# Side-chain requirements for a nanobody against a RidA family protein

A protein surface that mixes apolar patches with charged and polar groups poses a problem of balance: a binder must shield the former from water without burying the latter unpaired. The site considered here, on a RidA family protein from Bacteroidota, is such a surface, assembled from helices, strands and loops. The binder is a nanobody (VHH), with three variable loops, CDR1 to CDR3, mounted on a framework.

Target sequence: MSDQINYINPEGLFKSPAFSQAVTVQGKGKTIYIGGQNAADAEAKLVGCDDIGKQTEQAMKNIQLILEACGAGFQHLVKMTIFMVDGQDVMKGFEASQKFLGQSKNPPAVSVVKVAALGRPEYLVEIEGIAFLPE

Starting nanobody: QVQLVESGGGLVQPGGSLRLSCAASGFTFSLATMNWYRQVPGQGLEWVTSIGGGGNTYYADSVKGRFTVSRDNPKSTVSLQMNSLKPEDTGVYYCMAHLAWGLLWEHWGQGTQVTVSS

Backbone model:
């Protein structure tokens, strides 16, 4: 049964087609906790120096590889958290991510945070997530 | 430079209609969620409606069935058709754009006045 995932947008909160206020997951399945991804390739080398768009693209490619290794896809994301270094062009980062996410009828819950710095000073973005693959 | 310009406000009698428009520039319009808010005299800012890049719409209960939001992505415009207007709909109506990445990227227009009075 595929009614294990519910997208919750309560009456008393701001409503947007861009994100859900909460997502509930119930029943049997695989919960996937995706560690924070930066613009590091398989050899831990930076991709996209000083370029928030290229760095976001690489972080999303890394998430795609993780999801695929778990038998899942971006449609299984229920939570997404983005950490972005303050001063970066948010639209450039967002545009790059849309190659992977598209527009969803059932968007995940989303947190976005401006930060002073990430684990390496050259990293401009870090993206983590939670996915759920029913049964 | 991001710019949002509202138009179409005015004075209208109760039961009447108005159509507001918001012209957008300086960003990839189809990627943004577009919103209408209103500032009611003596009260805070109130969310009215939202429309996603793909056309999905949401409405505040106070305007459901009376207001219709639409967008024209090629022309980078969002419109608000307001029917069966009531005195409590009086206020300054603002167009606002944001992304699925929360409010780290949000931009507001200057507003257009709607007055519903006999």
């Amino acid at each position: 049964m595929s009614d294990q995932i519910n997208y919750i947008n309560p009456e008393g909160l701001f409503k947007s087609p861009a994100f859900s206020q909460a997502v509930t997951v119930q029943g049997k399945g695989k919960t996937i906790y995706i560690g924070g991804q930066n613009a590091a390739d398989a050899e831990a080398k930076l991709v996209g120096c000083d370029d928030i768009g290229k760095q976001t693209e690489q972080a999303m490619k890394n998430i795609q590889l993780i999801l695929e290794a778990c038998g899942a896809g971006f449609q299984h994301l229920v939570k997404m958290t983005i950490f972005m270094v303050d001063g970066q062009d948010v639209m450039k980062g967002f545009e790059a991510s849309q190659k992977f996410l598209g527009q969803s009828k059932n968007p995940p819950a989303v947190s976005v945070v401006k930060v002073a710095a990430l684990g390496r000073p050259e990293y401009l973005v870090e993206i983590e997530g939670i996915a759920f693959l029913p049964e | 430079q991001v710019q949002l310009v509202e138009s179409g406000g005015g004075l209208v009698q109760p039961g009447g209609s108005l159509r507001l428009s918001c012209a957008a520039s300086g960003f990839t319009f189809s990627l943004a969620t577009m919103n209408w808010y209103r500032q009611v005299p003596g009260q805070g800012l109130e969310w009215v409606t939202s429309i996603g890049g793909g056309g999905n719409t949401y409405y505040a209960d106070s305007v459901k069935g009376r207001f219709t939001v639409s967008r024209d992505n090629p022309k980078s415009t969002v419109s608000l058709q307001m029917n069966s207007l009531k005195p409590e709909d009086t206020g300054v109506y603002y167009c606002m754009a944001h992304l699925a990445w929360g409010l780290l990227w949000e931009h507001w227009g200057q507003g257009t006045q709607v007055t519903v009075s006999s």

Each change is judged from a prediction of the complex, so structures and outcomes alike are computed rather than measured. Residues are numbered sequentially along each chain, not by an antibody convention.

In the starting model, CDR1 lies along the target helix bearing M91, F94, E95 and Q98. CDR3 meets the same helix and the target's strand residues I82, M84, V112 and K114. CDR2 reaches target Q103 and, with the neighbouring framework, covers part of the target loop running from F14 to F19.

## 1. L31D and G54E

This variant combines L31D in CDR1 with G54E in CDR2, and predicted affinity falls sharply. In the starting design, binder L31 rests against target F94, E95 and Q98, while the backbone of G54 hydrogen-bonds to target Q103. The variant cannot be placed reliably on the target. Aspartate would replace an apolar contact with a negative charge beside E95, a plausible penalty, although its effect cannot be separated from that of G54E.

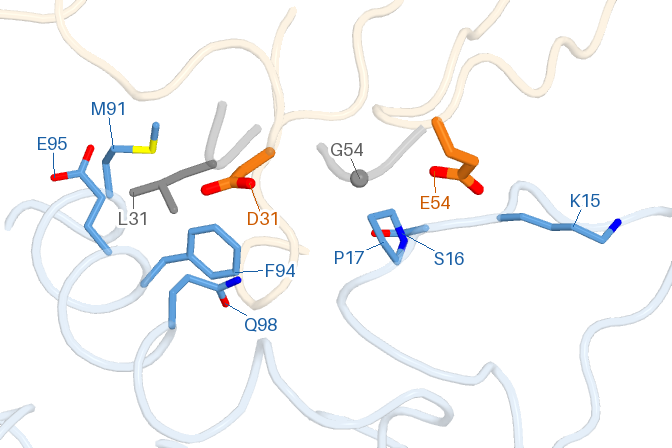
L31D and G54E, with old side chains in gray, new ones in orange, and target residues including P17, F94, E95 and Q98 in blue. These views use one predicted model apiece and draw its polar contacts as dashes; only those that persist from model to model count as bonds in the text.

## 2. L99S

With L99S in CDR3, predicted affinity falls. The binder's leucine lies against target M91 and F94, whereas the serine variant has no dependable binding geometry. A short hydroxyl-bearing side chain is probably a poor cover for these apolar residues.

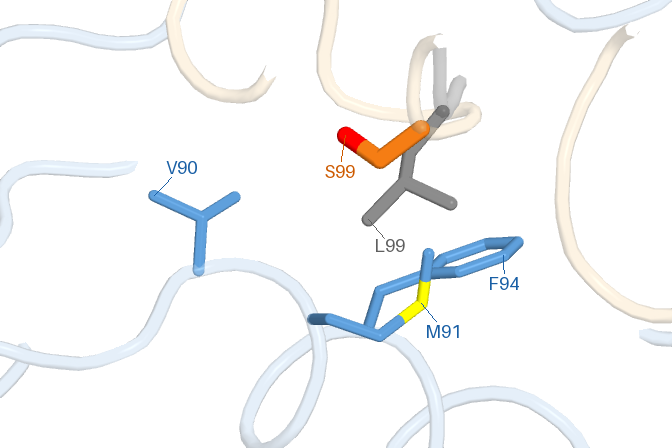
L99S beside target V90, M91 and F94.

## 3. S30G, L31F and L104I

Combining S30G and L31F in CDR1 with L104I in CDR3 leaves predicted affinity about the same, and the changes are not kept. Glycine gives up the serine's marginal contact with target Q103. Phenylalanine meets target F94, E95 and Q98 as leucine does, and isoleucine retains target V112 and K114. Binder positions 31 and 104 therefore seem to tolerate some exchange among hydrophobic side chains.

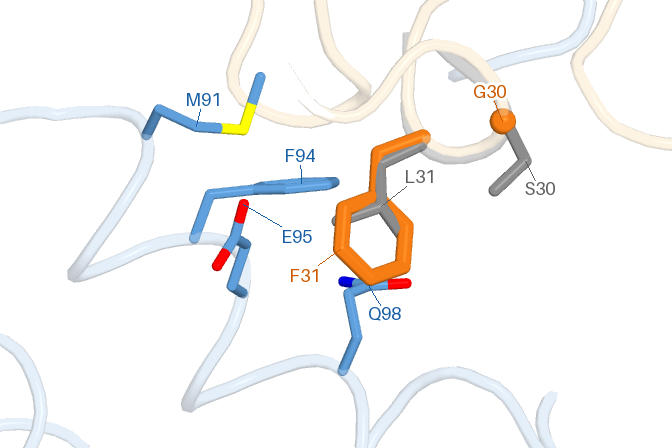
L31F and S30G, shown with target M91, F94, E95 and Q98.

## 4. L99P

The CDR3 change L99P brings a large fall in predicted affinity. No reliable complex emerges to show what becomes of the leucine's contacts with target M91 and F94. Proline fares worse than serine, perhaps because it both shortens the side chain's reach and constrains the loop, removing a backbone hydrogen-bond donor as well.

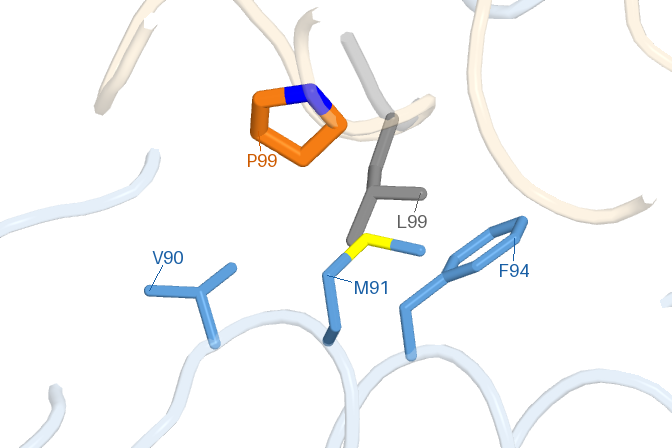
L99P beside target V90, M91 and F94.

## 5. S30N, S50R and G53E

When S30N in CDR1 accompanies S50R and G53E in CDR2, predicted affinity falls steeply. Binder S50 originally sits against target P17, while S30 and G53 only graze target Q103. Long, charged side chains may be hard to accommodate where CDR2 approaches the target, but the variant's placement is uncertain and no single change can be blamed.

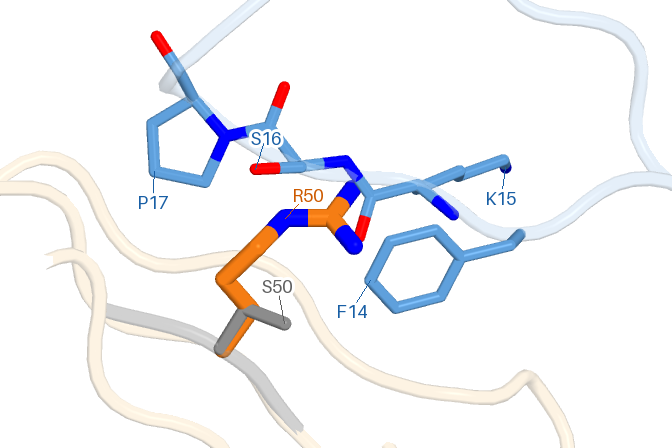
S50R laid onto the earlier design's pose, with target F14, K15, S16 and P17.

## 6. L104V

Shortening a CDR3 side chain through L104V makes predicted affinity rise, and this variant becomes the best design so far. Valine keeps the leucine's partners, target V112 and K114. Elsewhere, binder framework residue W47 loses contact with target K15, and binder D61 is no longer close to the like-charged target E11. A compact, β-branched residue may sit better on the strand, and reduced repulsion may help, but the local contacts do not explain the gain.

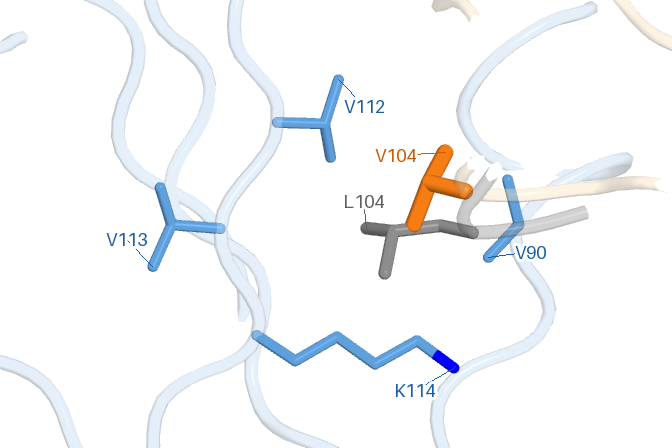
L104V with target V90, V112, V113 and K114.

## 7. G52R

Adding G52R in CDR2 to the V104 design causes predicted affinity to fall sharply. The binder's glycine lightly touches target P17, and with arginine there is no trustworthy bound arrangement. The gap beside the target loop is probably too narrow for so large a side chain, although a need for glycine's backbone flexibility is also possible.

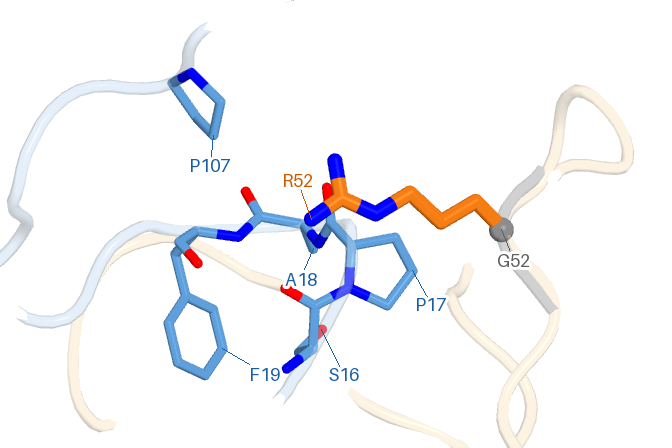
G52R laid onto the earlier design's pose, with target S16, P17, A18, F19 and P107.

## 8. G54N

After G54N in CDR2, predicted affinity is essentially unchanged. In the best design so far, binder G54 has no persistent target contact, whereas N54 makes a backbone hydrogen bond to target Q103. Such a bond may do little more than replace one to water. Glycine is retained.

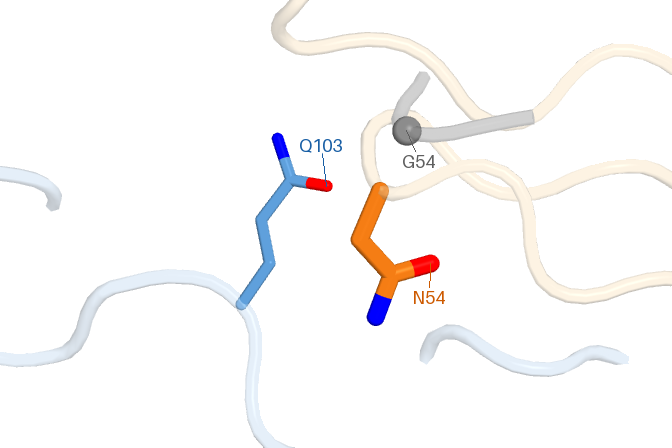
G54N beside target Q103.

## 9. T33D and L99P

Pairing T33D in CDR1 with L99P in CDR3 produces a large fall in predicted affinity. Binder T33 normally meets target P17, and L99 meets target M91 and F94, but the variant has no well-defined pose. Since L99P alone is already very damaging, the result says little about aspartate at position 33.

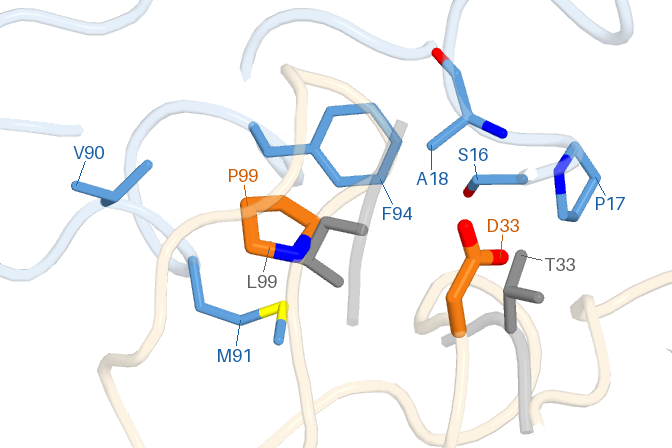
L99P and T33D with target S16, P17, A18, V90, M91 and F94.

## 10. L31F, G52V and W101Y

This variant alters each CDR, through L31F, G52V and W101Y, and predicted affinity falls. Beforehand, binder L31 touches target F94 and E95, G52 grazes target P17, and W101 lies among target I82, M84, V90, G93, F94 and V112. The new complex is too uncertain to interpret. Tyrosine may fill that apolar recess less completely than tryptophan, or valine may crowd P17. L31F appears tolerated in variant 3, which makes it a less likely cause.

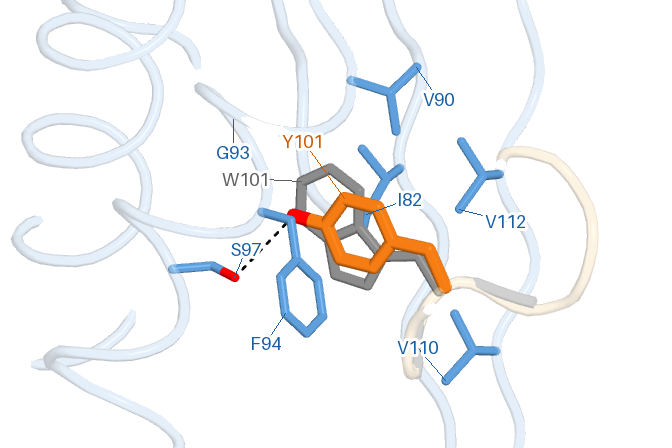
W101Y among target I82, V90, G93, F94, S97, V110 and V112.

## 11. S30P, N56S and Y58L

With S30P in CDR1 and N56S and Y58L in CDR2, predicted affinity rises, and all three are carried forward alongside V104. Binder Y58 touches only target P17 in the preceding best design, while L58 lies along K15, S16 and P17. Binder P30 and S56 gain faint contacts with target Q103 and P17, respectively. Leucine may follow the target loop better than a flat ring does, and proline may steady CDR1, but the gain belongs to the set.

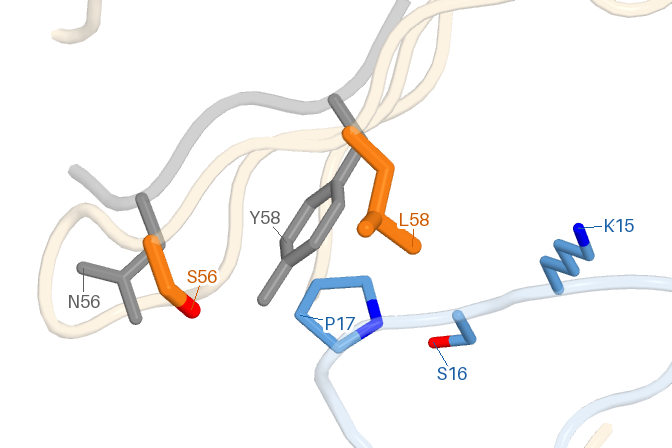
Y58L and N56S with target K15, S16 and P17.

## 12. L99I and A100P

The adjacent CDR3 changes L99I and A100P lead to a fall in predicted affinity. Their target partners remain the same: M91 and F94 for position 99, and A18 and F94 for position 100. Further along the loop, binder V104 loses contact with target K114. This suggests a subtle shift in CDR3, without showing which change is responsible.

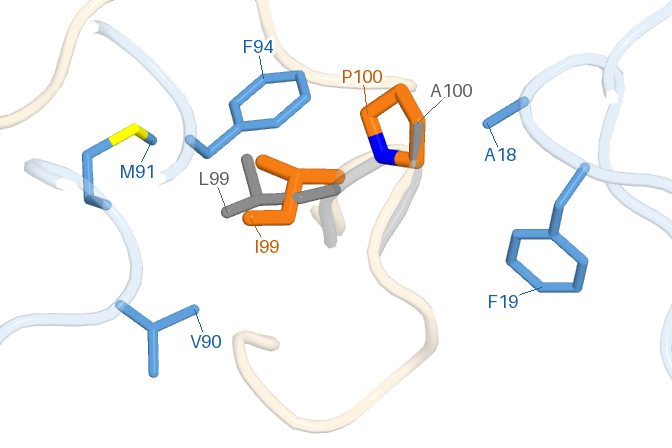
L99I and A100P with target A18, F19, V90, M91 and F94.

## 13. A32V and G54N

A32V in CDR1 is combined with G54N in CDR2, and predicted affinity rises, so both join the best design so far. Binder N54 preserves the glycine's backbone hydrogen bond to target Q103, adds a bond to that residue's backbone, and rests against it. Binder G53 also gains a backbone bond to Q103. V32 brushes target M91, where alanine has no steady contact, while binder F27 parts from M91 and V104 from target K114.

The closer engagement of Q103 is a plausible benefit. However, G54N alone is neutral in variant 8, so the gain may depend on V32 or on the changes adopted in variant 11.

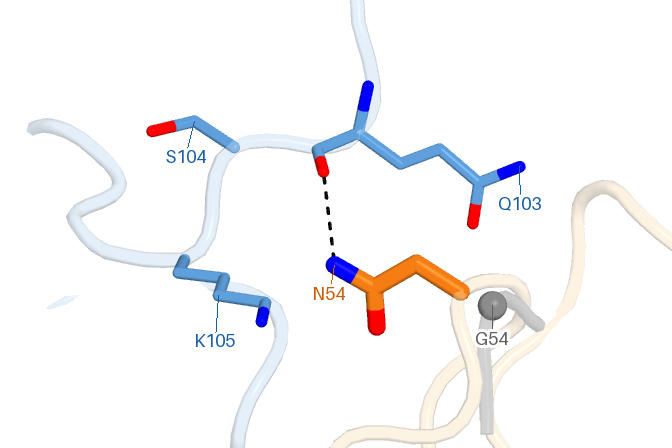
G54N with target Q103, S104 and K105.

## 14. A100G, V104L and W105L

Changing CDR3 through A100G, V104L and W105L makes predicted affinity fall steeply. Binder A100 fits against target A18 and F94, whereas glycine only skims V90, M91 and F94. Likewise, W105 covers target V90 and M91, but leucine scarcely reaches V90. L104 retains target V90 and V112 and adds K114.

The effects spread along the loop. Binder H98 loses its hydrogen bond to target S16, and L99 leaves target F94. Binder W101 gains contact with target V90 and a hydrogen bond to S97, and L103 meets target F19. These additions apparently cannot offset the reduced cover of the helix and a possibly looser backbone.

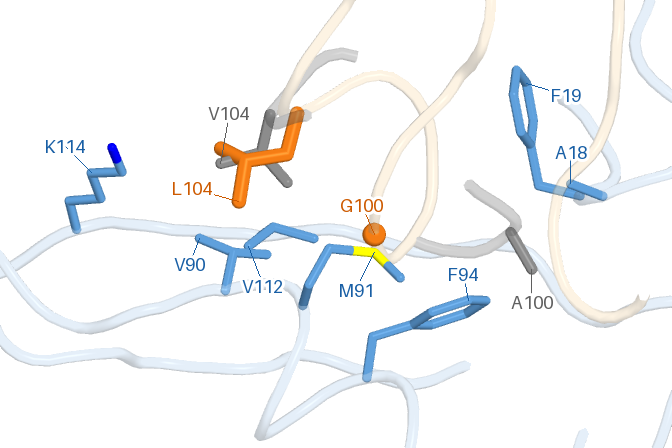
V104L and A100G with target residues including A18, V90, F94, V112 and K114.

## 15. L99I

Made alone, the CDR3 change L99I gives a rise in predicted affinity and is kept. Both leucine and isoleucine contact target F94 in this background, so the contacts do not account for the difference. Isoleucine preserves the apolar bulk that serine and proline lack, and its β-branch may suit the loop's conformation. The result also directs suspicion in variant 12 towards A100P.

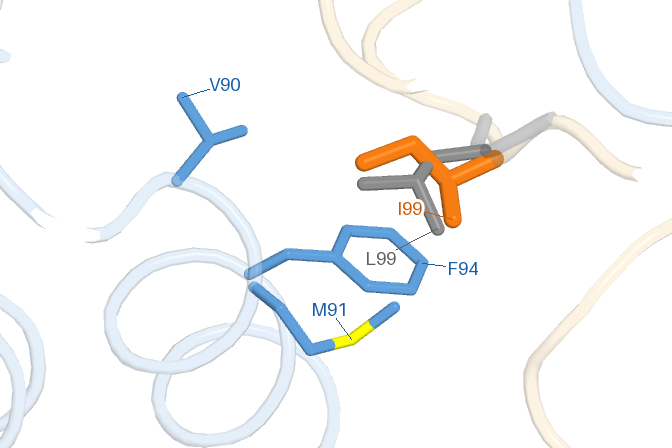
L99I beside target V90, M91 and F94.

## 16. A100P

When A100P is introduced next to I99 in CDR3, predicted affinity falls, and alanine stays. Proline keeps target A18 and F94 and also reaches F19, but binder H98 no longer nestles against target S16. The ring's backbone constraint may displace neighbouring residues, which would agree with variant 12. An extra apolar contact need not improve the interface as a whole.

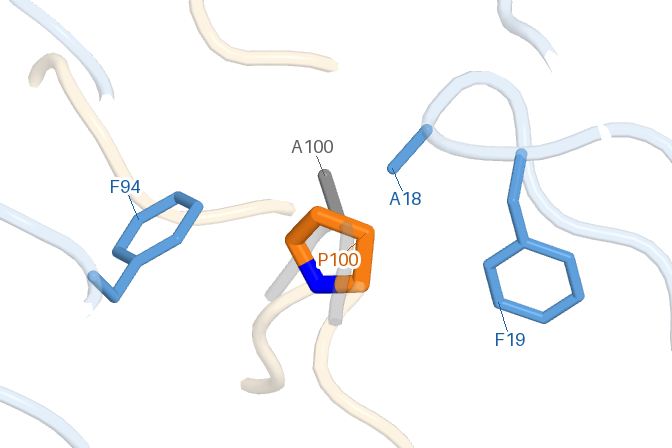
A100P with target A18, F19 and F94.

## The resulting design and what the site favors

The best design overall is variant 15, which carries S30P, A32V, G54N, N56S, Y58L, L99I and L104V. Its predicted affinity is far above that of the starting nanobody, and its interface is modelled with confidence.

Final sequence: QVQLVESGGGLVQPGGSLRLSCAASGFTFPLVTMNWYRQVPGQGLEWVTSIGGNGSTLYADSVKGRFTVSRDNPKSTVSLQMNSLKPEDTGVYYCMAHIAWGLVWEHWGQGTQVTVSS

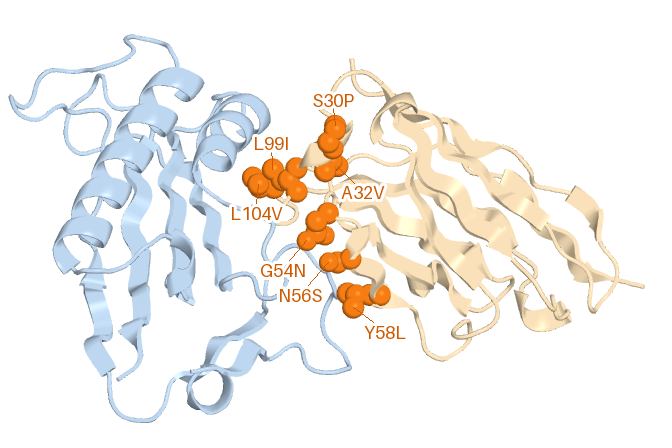
The whole final complex, with the target in pale blue, the binder in pale orange, and side chains that differ from the start as orange spheres.

The predictions favor a hydrophobic CDR3 spanning the target's helix and strands. Binder W101 has the broadest reach, touching target T56, I82, M84, G93, F94, S97 and V112, while W105 covers target V90 and M91. Large aromatic side chains appear suited to both positions, although neither is changed in isolation. Single changes support isoleucine at binder position 99, against target F94, and valine at 104, against target V90 and V112. They also favor alanine over proline at 100.

At the target loop around P17, the favored binder keeps small residues at T33, S50 and G52, with leucine at 58. Binder H98 hydrogen-bonds to target S16 and joins M96 and L103 against target F14. At the polar margin, binder T28 bonds to target E95 and N54 to target Q103, while a hydrophobic residue at 31 lies along target E95 and Q98.

The predictions disfavor serine at binder position 99, proline at 99 or 100, and arginine at 52. Combined changes also argue, less specifically, against new charges on the contacting faces of CDR1 and CDR2 and against trimming the side chains that cover the helix. Overall, they favor closely fitted apolar side chains at the centre, small residues where the target loop comes near, and neutral hydrogen-bonding groups at the edge.